# A nanobody at the aromatic site of a DUF1934 protein

A tyrosine on one strand of the target, a DUF1934 domain-containing protein from Cetobacterium, lay within a cluster of aromatic side chains flanked by acidic ones. A nanobody directed at this site was mutated, and each variant was compared with the running best. All structures and binding effects were computed, not measured, and may be mistaken.

Target sequence: MIKLKIDSIDKFGERTIEEVEAIKIEEHNSIIYRYSNEYGKTMMRISEKLIEIIRTGEIESSQIIIEGETTDFIYKTPYIHATFQLYTKKVEYKEKELTIYYSIYDNNVEINKLKIRVRELSNEIIN

Starting nanobody: EVQLVESGGGVVQPGGSLRLSCVASRIIVSISFMAWYRQTPGNQRDWLATITTGGTLNYADSVKGRFTVSRDNAKNTVYLQMNSLRPEDTALYYCRDKFIQYWGQGTLVTVSS

Backbone model:
């Protein structure tokens, strides 16, 4: 178990900081984090060119993140199934911090834009 | 398309009450993580209240005891009941879905004599 800090800010300046305990799984070509929060259970798979974020719970969702591309953000509830689009402007991994810049679209209308930073706070938990 | 439409704002005297409504489309408020914010010119949006997916209610200290969040699932609507209003409550009020990071357009509340 490690501690992740997830720090996001949207286009209106609303900042959300979340610290979660995660299971880290290292694979040959990817890192997987699994954690739970108020949105449900999350799996984040980080590969060289692809980040996949899957959430399960009452709201199920899937985000595919590829730098420079428009990809699907699937949003599913017992009542509706919607597909939003993500355009990912930039993905950086520097000094053990992942930073993602993406915009969320519904029918070609930008509904928000986010800068998301993910960092392990793991030195105190990982021995 | 996703919409959050706030309404119920207006002019009210100090000590008065208003109920704000946030009507949602394509978002199901009964299972959503919703919040109310307010904003005065030149300032960031201030968090006021949250209703979590599990129905837990949280309030900022500045409004606790005066403001109440509720849902009407049949109307797919989240409410903010505002009582004992003060001039410093004058602001543009927004609702927000925290899951998809969507903000409504806001409704104006003015508290003045």
């Amino acid at each position: 178990m490690i501690k992740l800090k997830i720090d996001s800010i949207d286009k209106f300046g609303e900042r959300t900081i979340e610290e979660v305990e995660a299971i880290k799984i290292e694979e040959h070509n990817s890192i997987i984090y699994r954690y739970s929060n108020e949105y449900g259970k999350t799996m984040m798979r980080i590969s060289e060119k692809l980040i996949e974020i899957i959430r399960t719970g009452e709201i199920e969702s899937s985000q595919i993140i590829i730098e420079g591309e428009t990809t699907d953000f699937i949003y599913k509830t017992p009542y509706i199934h919607a597909t939003f689009q993500l355009y990912t402007k930039k993905v950086e991994y520097k000094e053990k911090e992942l930073t993602i810049y993406y915009s969320i679209y519904d029918n070609n209308v930008e509904i928000n834009k986010l800068k998301i930073r993910v960092r392990e706070l793991s030195n105190e938990i990982i021995n | 398309e996703v919409q959050l439409v706030e309404s119920g704002g207006g002019v009210v005297q100090p000590g008065g009450s208003l109920r704000l409504s946030c009507v949602a489309s394509r978002i199901i408020v009964s299972i959503s993580f919703m919040a109310w914010y307010r904003q005065t010119p030149g300032n960031q949006r201030d968090w006021l209240a949250t209703i979590t997916t599990g129905g837990t209610l949280n309030y900022a200290d500045s409004v606790k005891g005066r403001f109440t969040v509720s849902r009407d699932n049949a109307k797919n609507t989240v409410y903010l009941q505002m009582n004992s209003l003060r001039p410093e409550d004058t602001a543009l009020y927004y609702c927000r879905d925290k899951f998809i990071q969507y903000w409504g357009q806001g409704t104006l509340v003015t508290v003045s004599s």

Numbering runs sequentially along each chain and follows no antibody scheme. The tyrosine was target Y75, and in the starting model it contacted F99 and I100 of the binder's CDR3. CDR1 lay against the target loops carrying Y39, I59 and Y79, while framework residues reached target F12, E14 and F84. All mutations were in the binder.

## The CDR1 and CDR3 contacts

I28->T/Q101->G was predicted to bind far worse than the starting design. Binder I28 had rested on target Y79, while Q101 had packed against target N112 and L114 and made a backbone hydrogen bond to N112. The variant had no reliable pose. Lost nonpolar surface and a more flexible CDR3 were both plausible causes.

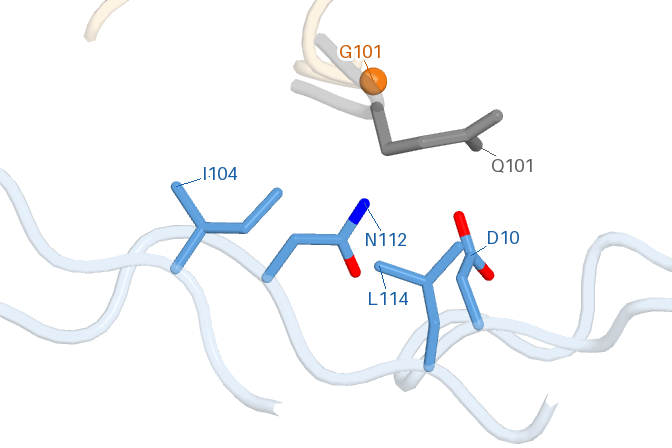
Q101->G near target D10, I104, N112 and L114, with the old side chain in gray, the new in orange and target residues in blue. In every panel, a dashed line is a polar contact in that particular model; the description keeps to bonds found in a majority of the models.

F33->L/Q101->N also fell far behind in the prediction. The ring of F33 in CDR1 had lain against target E38 and Y39. Leucine offered less surface there, and asparagine shortened the reach toward target L114, but no dependable complex emerged and the two effects could not be separated.

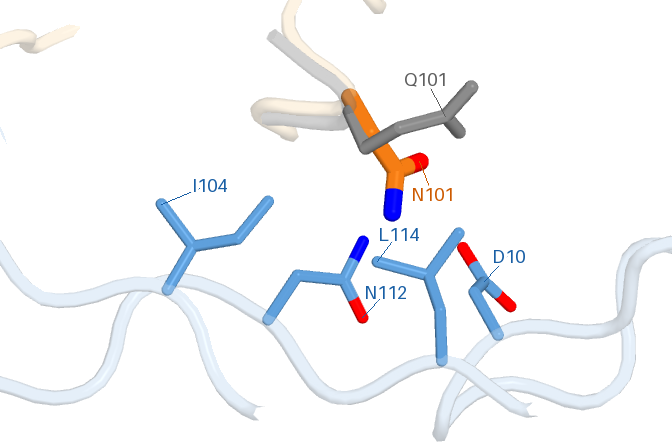
Q101->N near target D10, I104, N112 and L114, with the variant laid onto the earlier pose.

With I31->D/S32->I, predicted binding was sharply reduced. Binder I31 had packed on target I59 and T77, whereas S32 only grazed Y75. No pose could be trusted. Aspartate may have been unsuited to a partly nonpolar patch near target E58, or isoleucine may have crowded position 32.

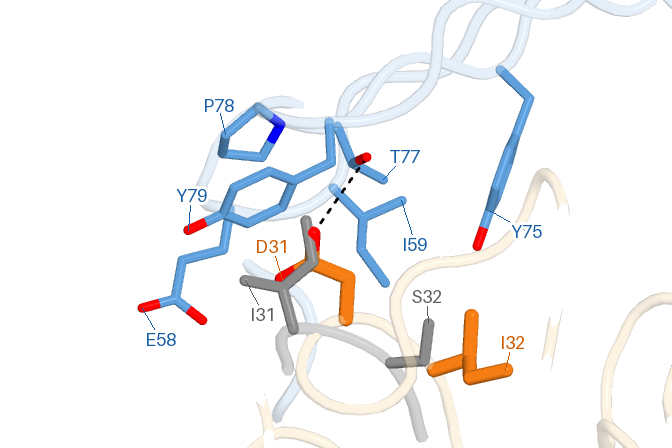
I31->D/S32->I beside target E58, I59, Y75, T77, P78 and Y79.

F99->P was a much poorer predicted binder. The phenylalanine had sat among target Y39, R55, I59, S61 and Y75, and this single mutation left the nanobody without a convincing placement. Proline probably could not fill that space, and it would also have constrained the CDR3 backbone.

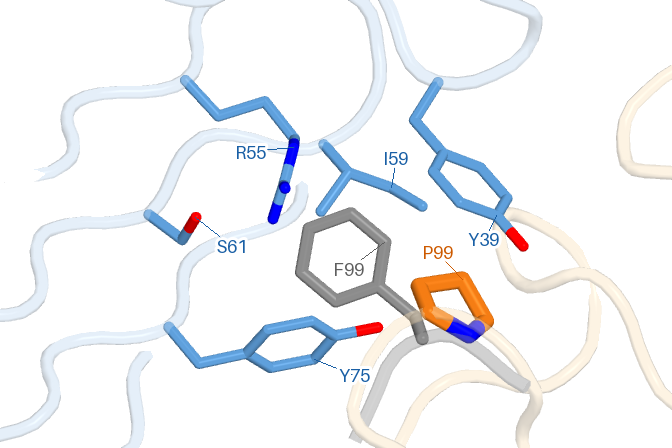
F99->P among target Y39, R55, I59, S61 and Y75.

F33->L/I100->S underperformed by a wide margin in silico. Besides replacing the ring beside target E38 and Y39, it put a small polar residue where I100 had met target F73, Y75 and F84. Serine seemed a poor partner for those rings, although the uncertain pose and paired mutations left its share unknown.

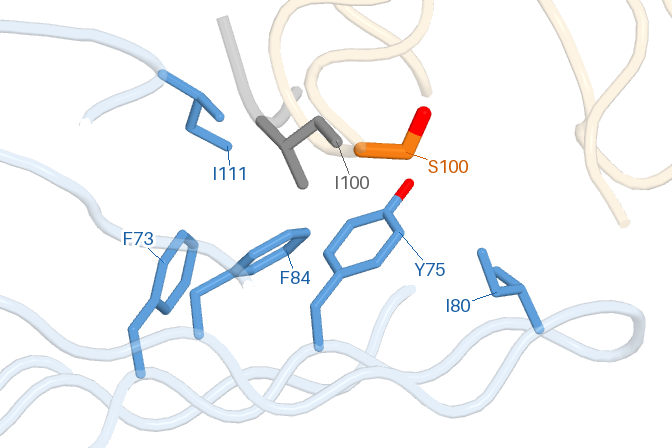
I100->S near target F73, Y75, I80, F84 and I111.

K98->S came out far behind in the prediction and yielded no credible pose. The CDR3 lysine had engaged target Y39 only through a backbone hydrogen bond, so the contacts did not explain a loss this large. Its side chain may have supported the loop's shape or complemented the site's negative charge.

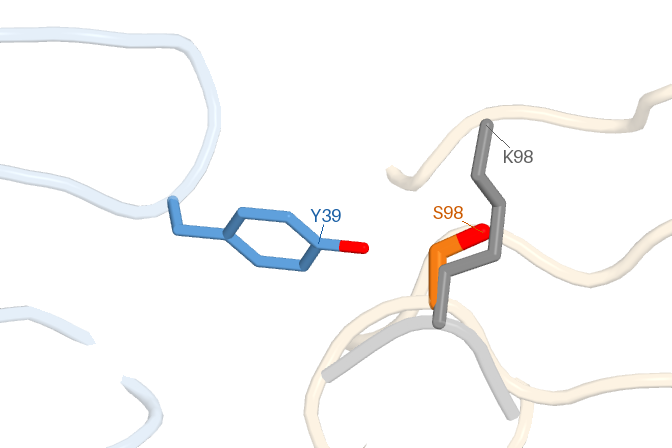
K98->S beside target Y39.

R96->P/I100->L was predicted to bind much worse, with no well-defined complex. Binder R96 had packed against target E14 and formed a salt bridge with it. Proline removed that charge and could have distorted the base of CDR3, while leucine changed the shape presented to target F73, Y75 and F84. The starting design remained the running best.

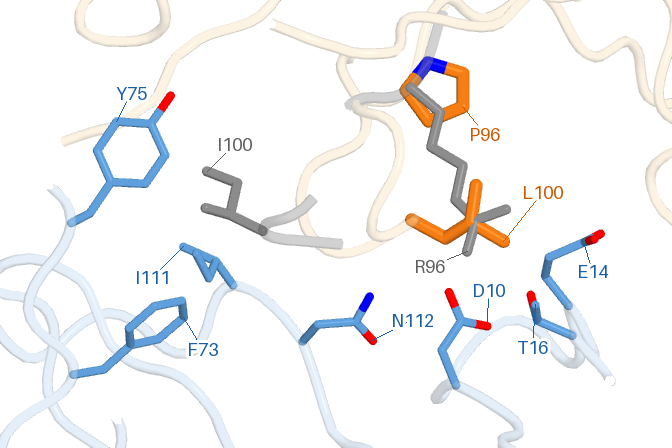
R96->P/I100->L near target D10, E14, F73 and Y75, with the variant laid onto the earlier pose.

## Position 31 and the end of CDR3

I31->F outperformed the starting design in silico and became the running best. Where isoleucine had touched target I59 and T77, phenylalanine spread across E58, T77, P78 and Y79 and gained a backbone hydrogen bond to Y75. The broad ring probably covered these loops more fully. Elsewhere, binder V2 gained packing on target D106 and I111, while hydrogen bonds from T53 to target E38 and from K98 to target Y39 were lost.

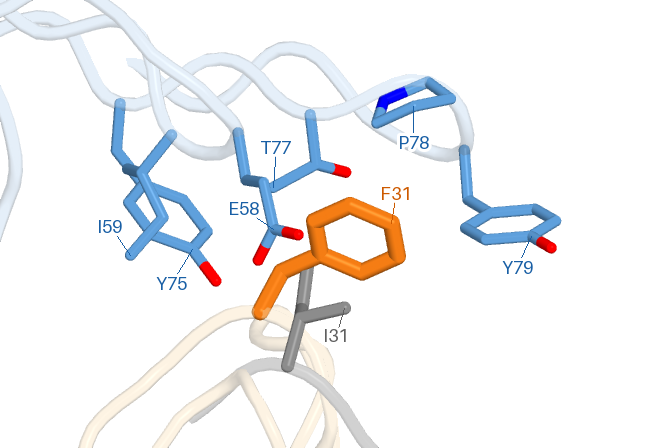
I31->F beside target E58, I59, Y75, T77, P78 and Y79.

Q101->P reduced predicted binding relative to the new running best and was not kept. The backbone hydrogen bond to target N112 and the packing on N112 and L114 gave way to contacts with F84 and I111. The pose shifted, and binder V2 lost its hold on target F84 and D106. Proline has no backbone NH, which may have prevented the original pairing with the target strand.

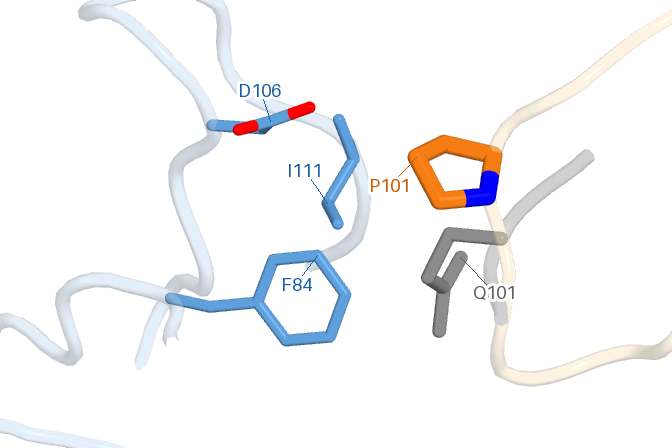
Q101->P near target F84, D106 and I111, with the old binder laid onto the new pose.

F31->Y/F33->K came out ahead in the prediction, and both mutations were carried forward. Tyrosine kept the ring's packing and added target I59, but lost the backbone hydrogen bond to Y75. Lysine gave up packing on target Y39 and formed a salt bridge with E38 and a backbone hydrogen bond to Y39. Binder T53 in CDR2 also regained hydrogen bonding to target E38. Charge pairing offered a plausible explanation, though neither mutation was tested alone.

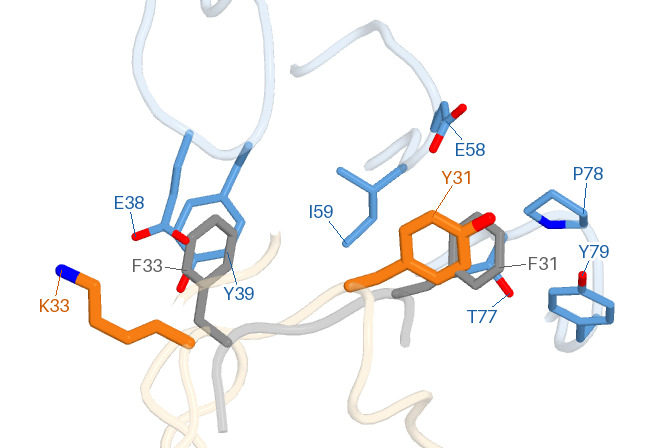
F31->Y/F33->K beside target E38, Y39, E58, I59, T77, P78 and Y79.

Y31->F/Y102->L was a better predicted binder still and became the running best, with K33 retained. The restored phenylalanine packed on target E58, I59, T77 and Y79 but no longer on P78. Leucine kept the contact with target I111 while losing the tyrosine's packing on F84 and hydrogen bond to D106. These losses did not explain the gain, but they suggested that neither hydroxyl was essential.

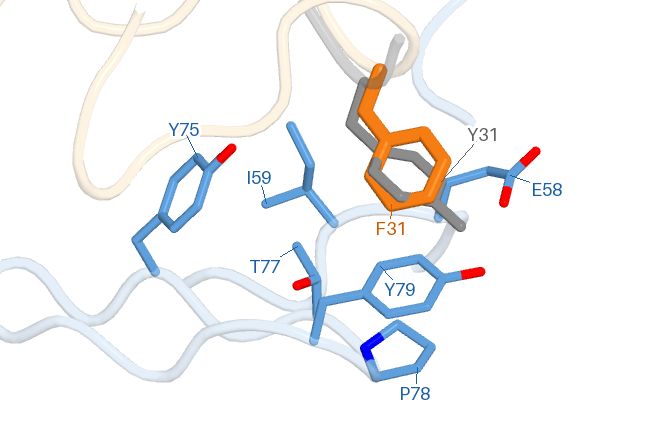
Y31->F beside target E58, I59, Y75, T77, P78 and Y79.

## CDR1 beside target Y75

I28->F underperformed the running best in silico and was dropped. Like isoleucine, phenylalanine packed on target Y79 and I80 and made a backbone hydrogen bond to Y75. The contacts gave no clear reason for the decline, though the branched side chain may have fitted the loop more comfortably.

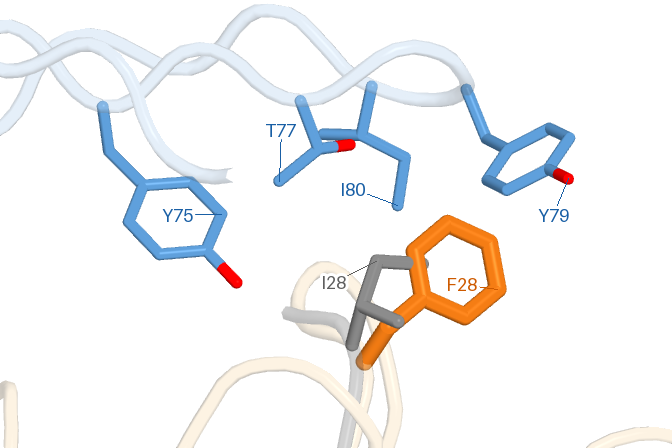
I28->F beside target Y75, T77, Y79 and I80.

After S32->P, predicted binding was greatly reduced. Serine had only brushed target Y39 and I59, and proline packed against both. However, binder I27 lost its packing on target Y75, and I28 lost its backbone hydrogen bond to the same residue. Proline probably reshaped CDR1, gaining local contact at its neighbors' expense.

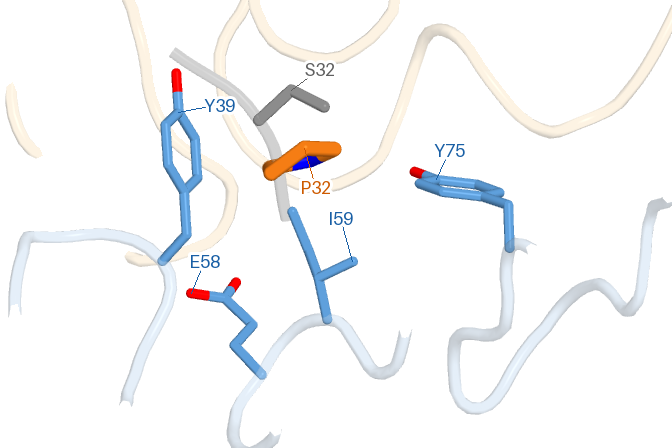
S32->P near target Y39, E58, I59 and Y75.

## The strand contacts at N112 and Y75

T52->N/Q101->L was predicted to bind far worse. Position 52 in CDR2 made only marginal contact with target E38, before and after. Leucine at 101 retained the backbone hydrogen bond to target N112 and the packing on L114, but stopped packing on N112. That modest change did not account for so large a drop, and either mutation could have been responsible.

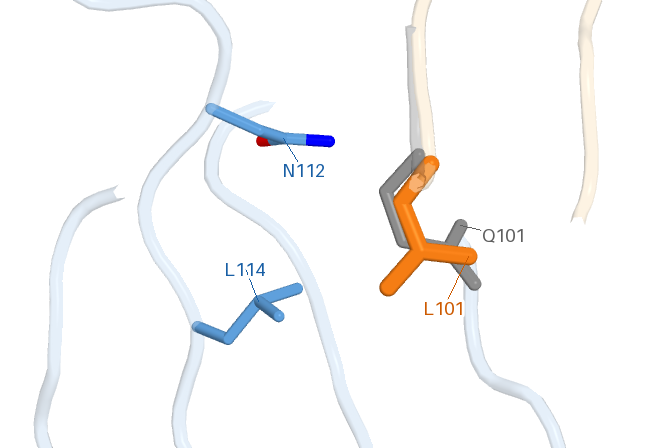
Q101->L beside target N112 and L114.

I27->N/S32->G finished well behind in the prediction. Binder I27 had packed on target Y75, whereas asparagine lay against Y79, and glycine at 32 made no consistent contact. Binder I28 also lost its hydrogen bond to target Y75 and its packing on Y79. Removing a hydrophobic anchor, loosening the backbone, or both may have displaced CDR1.

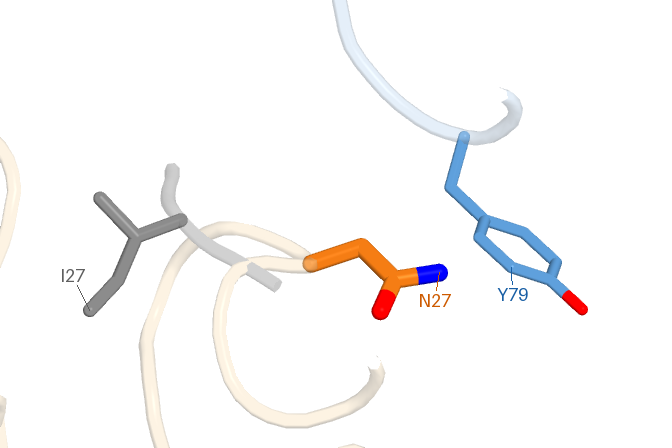
I27->N beside target Y79, with the old binder laid onto the new pose.

Q101->N left predicted binding essentially unchanged, and the running best kept its glutamine. Asparagine preserved the backbone hydrogen bond to target N112 and the packing on N112 and L114. The shorter amide thus appeared sufficient. This pointed toward F33->L as the cause of the earlier F33->L/Q101->N decline, although that variant had a different background.

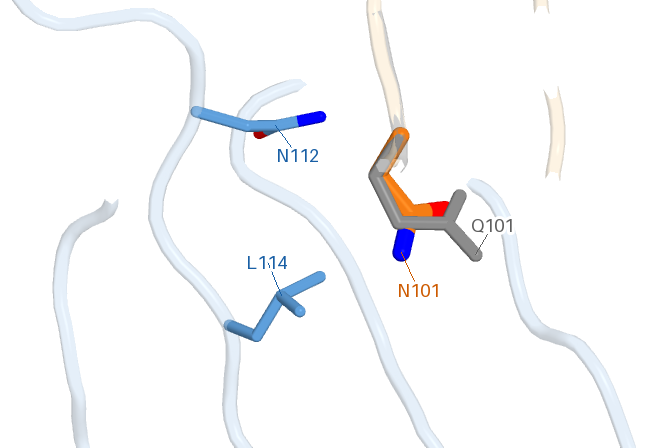
Q101->N beside target N112 and L114.

F99->I/Q101->S was a far poorer predicted binder. Isoleucine still touched target Y39, I59 and Y75 but no longer reached R55, S61 or F73, whereas serine kept the glutamine's contacts. Backbone hydrogen bonds from binder I28 to target Y75 and from K33 to target Y39 also disappeared. Incomplete filling at position 99 was the likelier cause, consistent with F99->P, though it was not isolated here.

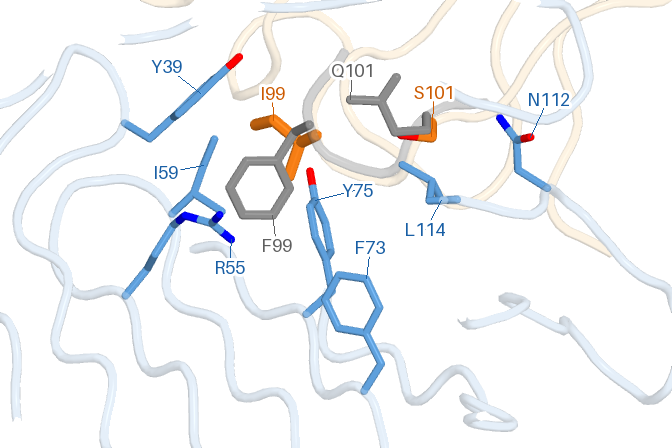
F99->I/Q101->S near target Y39, R55, I59, F73, Y75, N112 and L114.

## What the predictions favored

The best design overall carried I31->F/F33->K/Y102->L. It was predicted to bind far better than the starting nanobody, and its interface was modelled with confidence.

Final nanobody: EVQLVESGGGVVQPGGSLRLSCVASRIIVSFSKMAWYRQTPGNQRDWLATITTGGTLNYADSVKGRFTVSRDNAKNTVYLQMNSLRPEDTALYYCRDKFIQLWGQGTLVTVSS

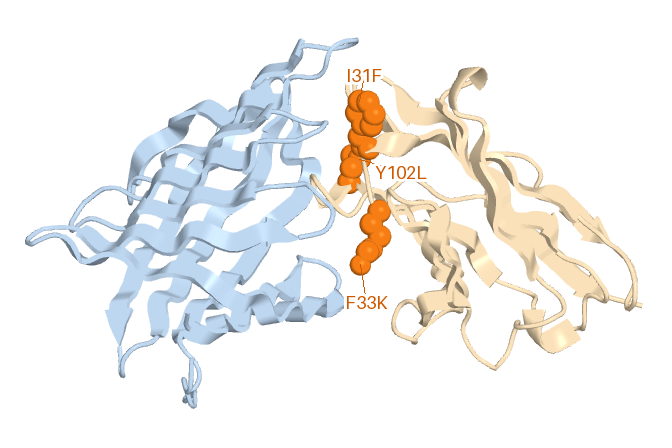
The final complex, with the target in pale blue, the binder in pale orange and side chains that differ from the start as orange spheres.

The predictions favored a hydrophobic center around target Y75, with a large ring at binder position 99 and isoleucine at 100 against target F73 and F84. In CDR1, they favored an aromatic residue at 31 across target I59, T77 and Y79, with isoleucines retained at 27 and 28.

Around this center, the better models paired binder K33 with target E38 and kept R96 near target D10 and E14. They also retained K98, for reasons the contacts left unclear. Position 101 accepted either glutamine or asparagine with a backbone hydrogen bond to target N112, and leucine at 102 sufficed against target I111. Framework residues V2, Y37, R45 and W103 contributed contacts but were never varied.

The predictions disfavored proline at binder positions 32, 99 and 101, serine at 98 and phenylalanine at 28. On the weaker evidence of paired mutations, they also argued against glycine in these loops and against small polar or acidic residues at the hydrophobic positions 27, 28, 31 and 100.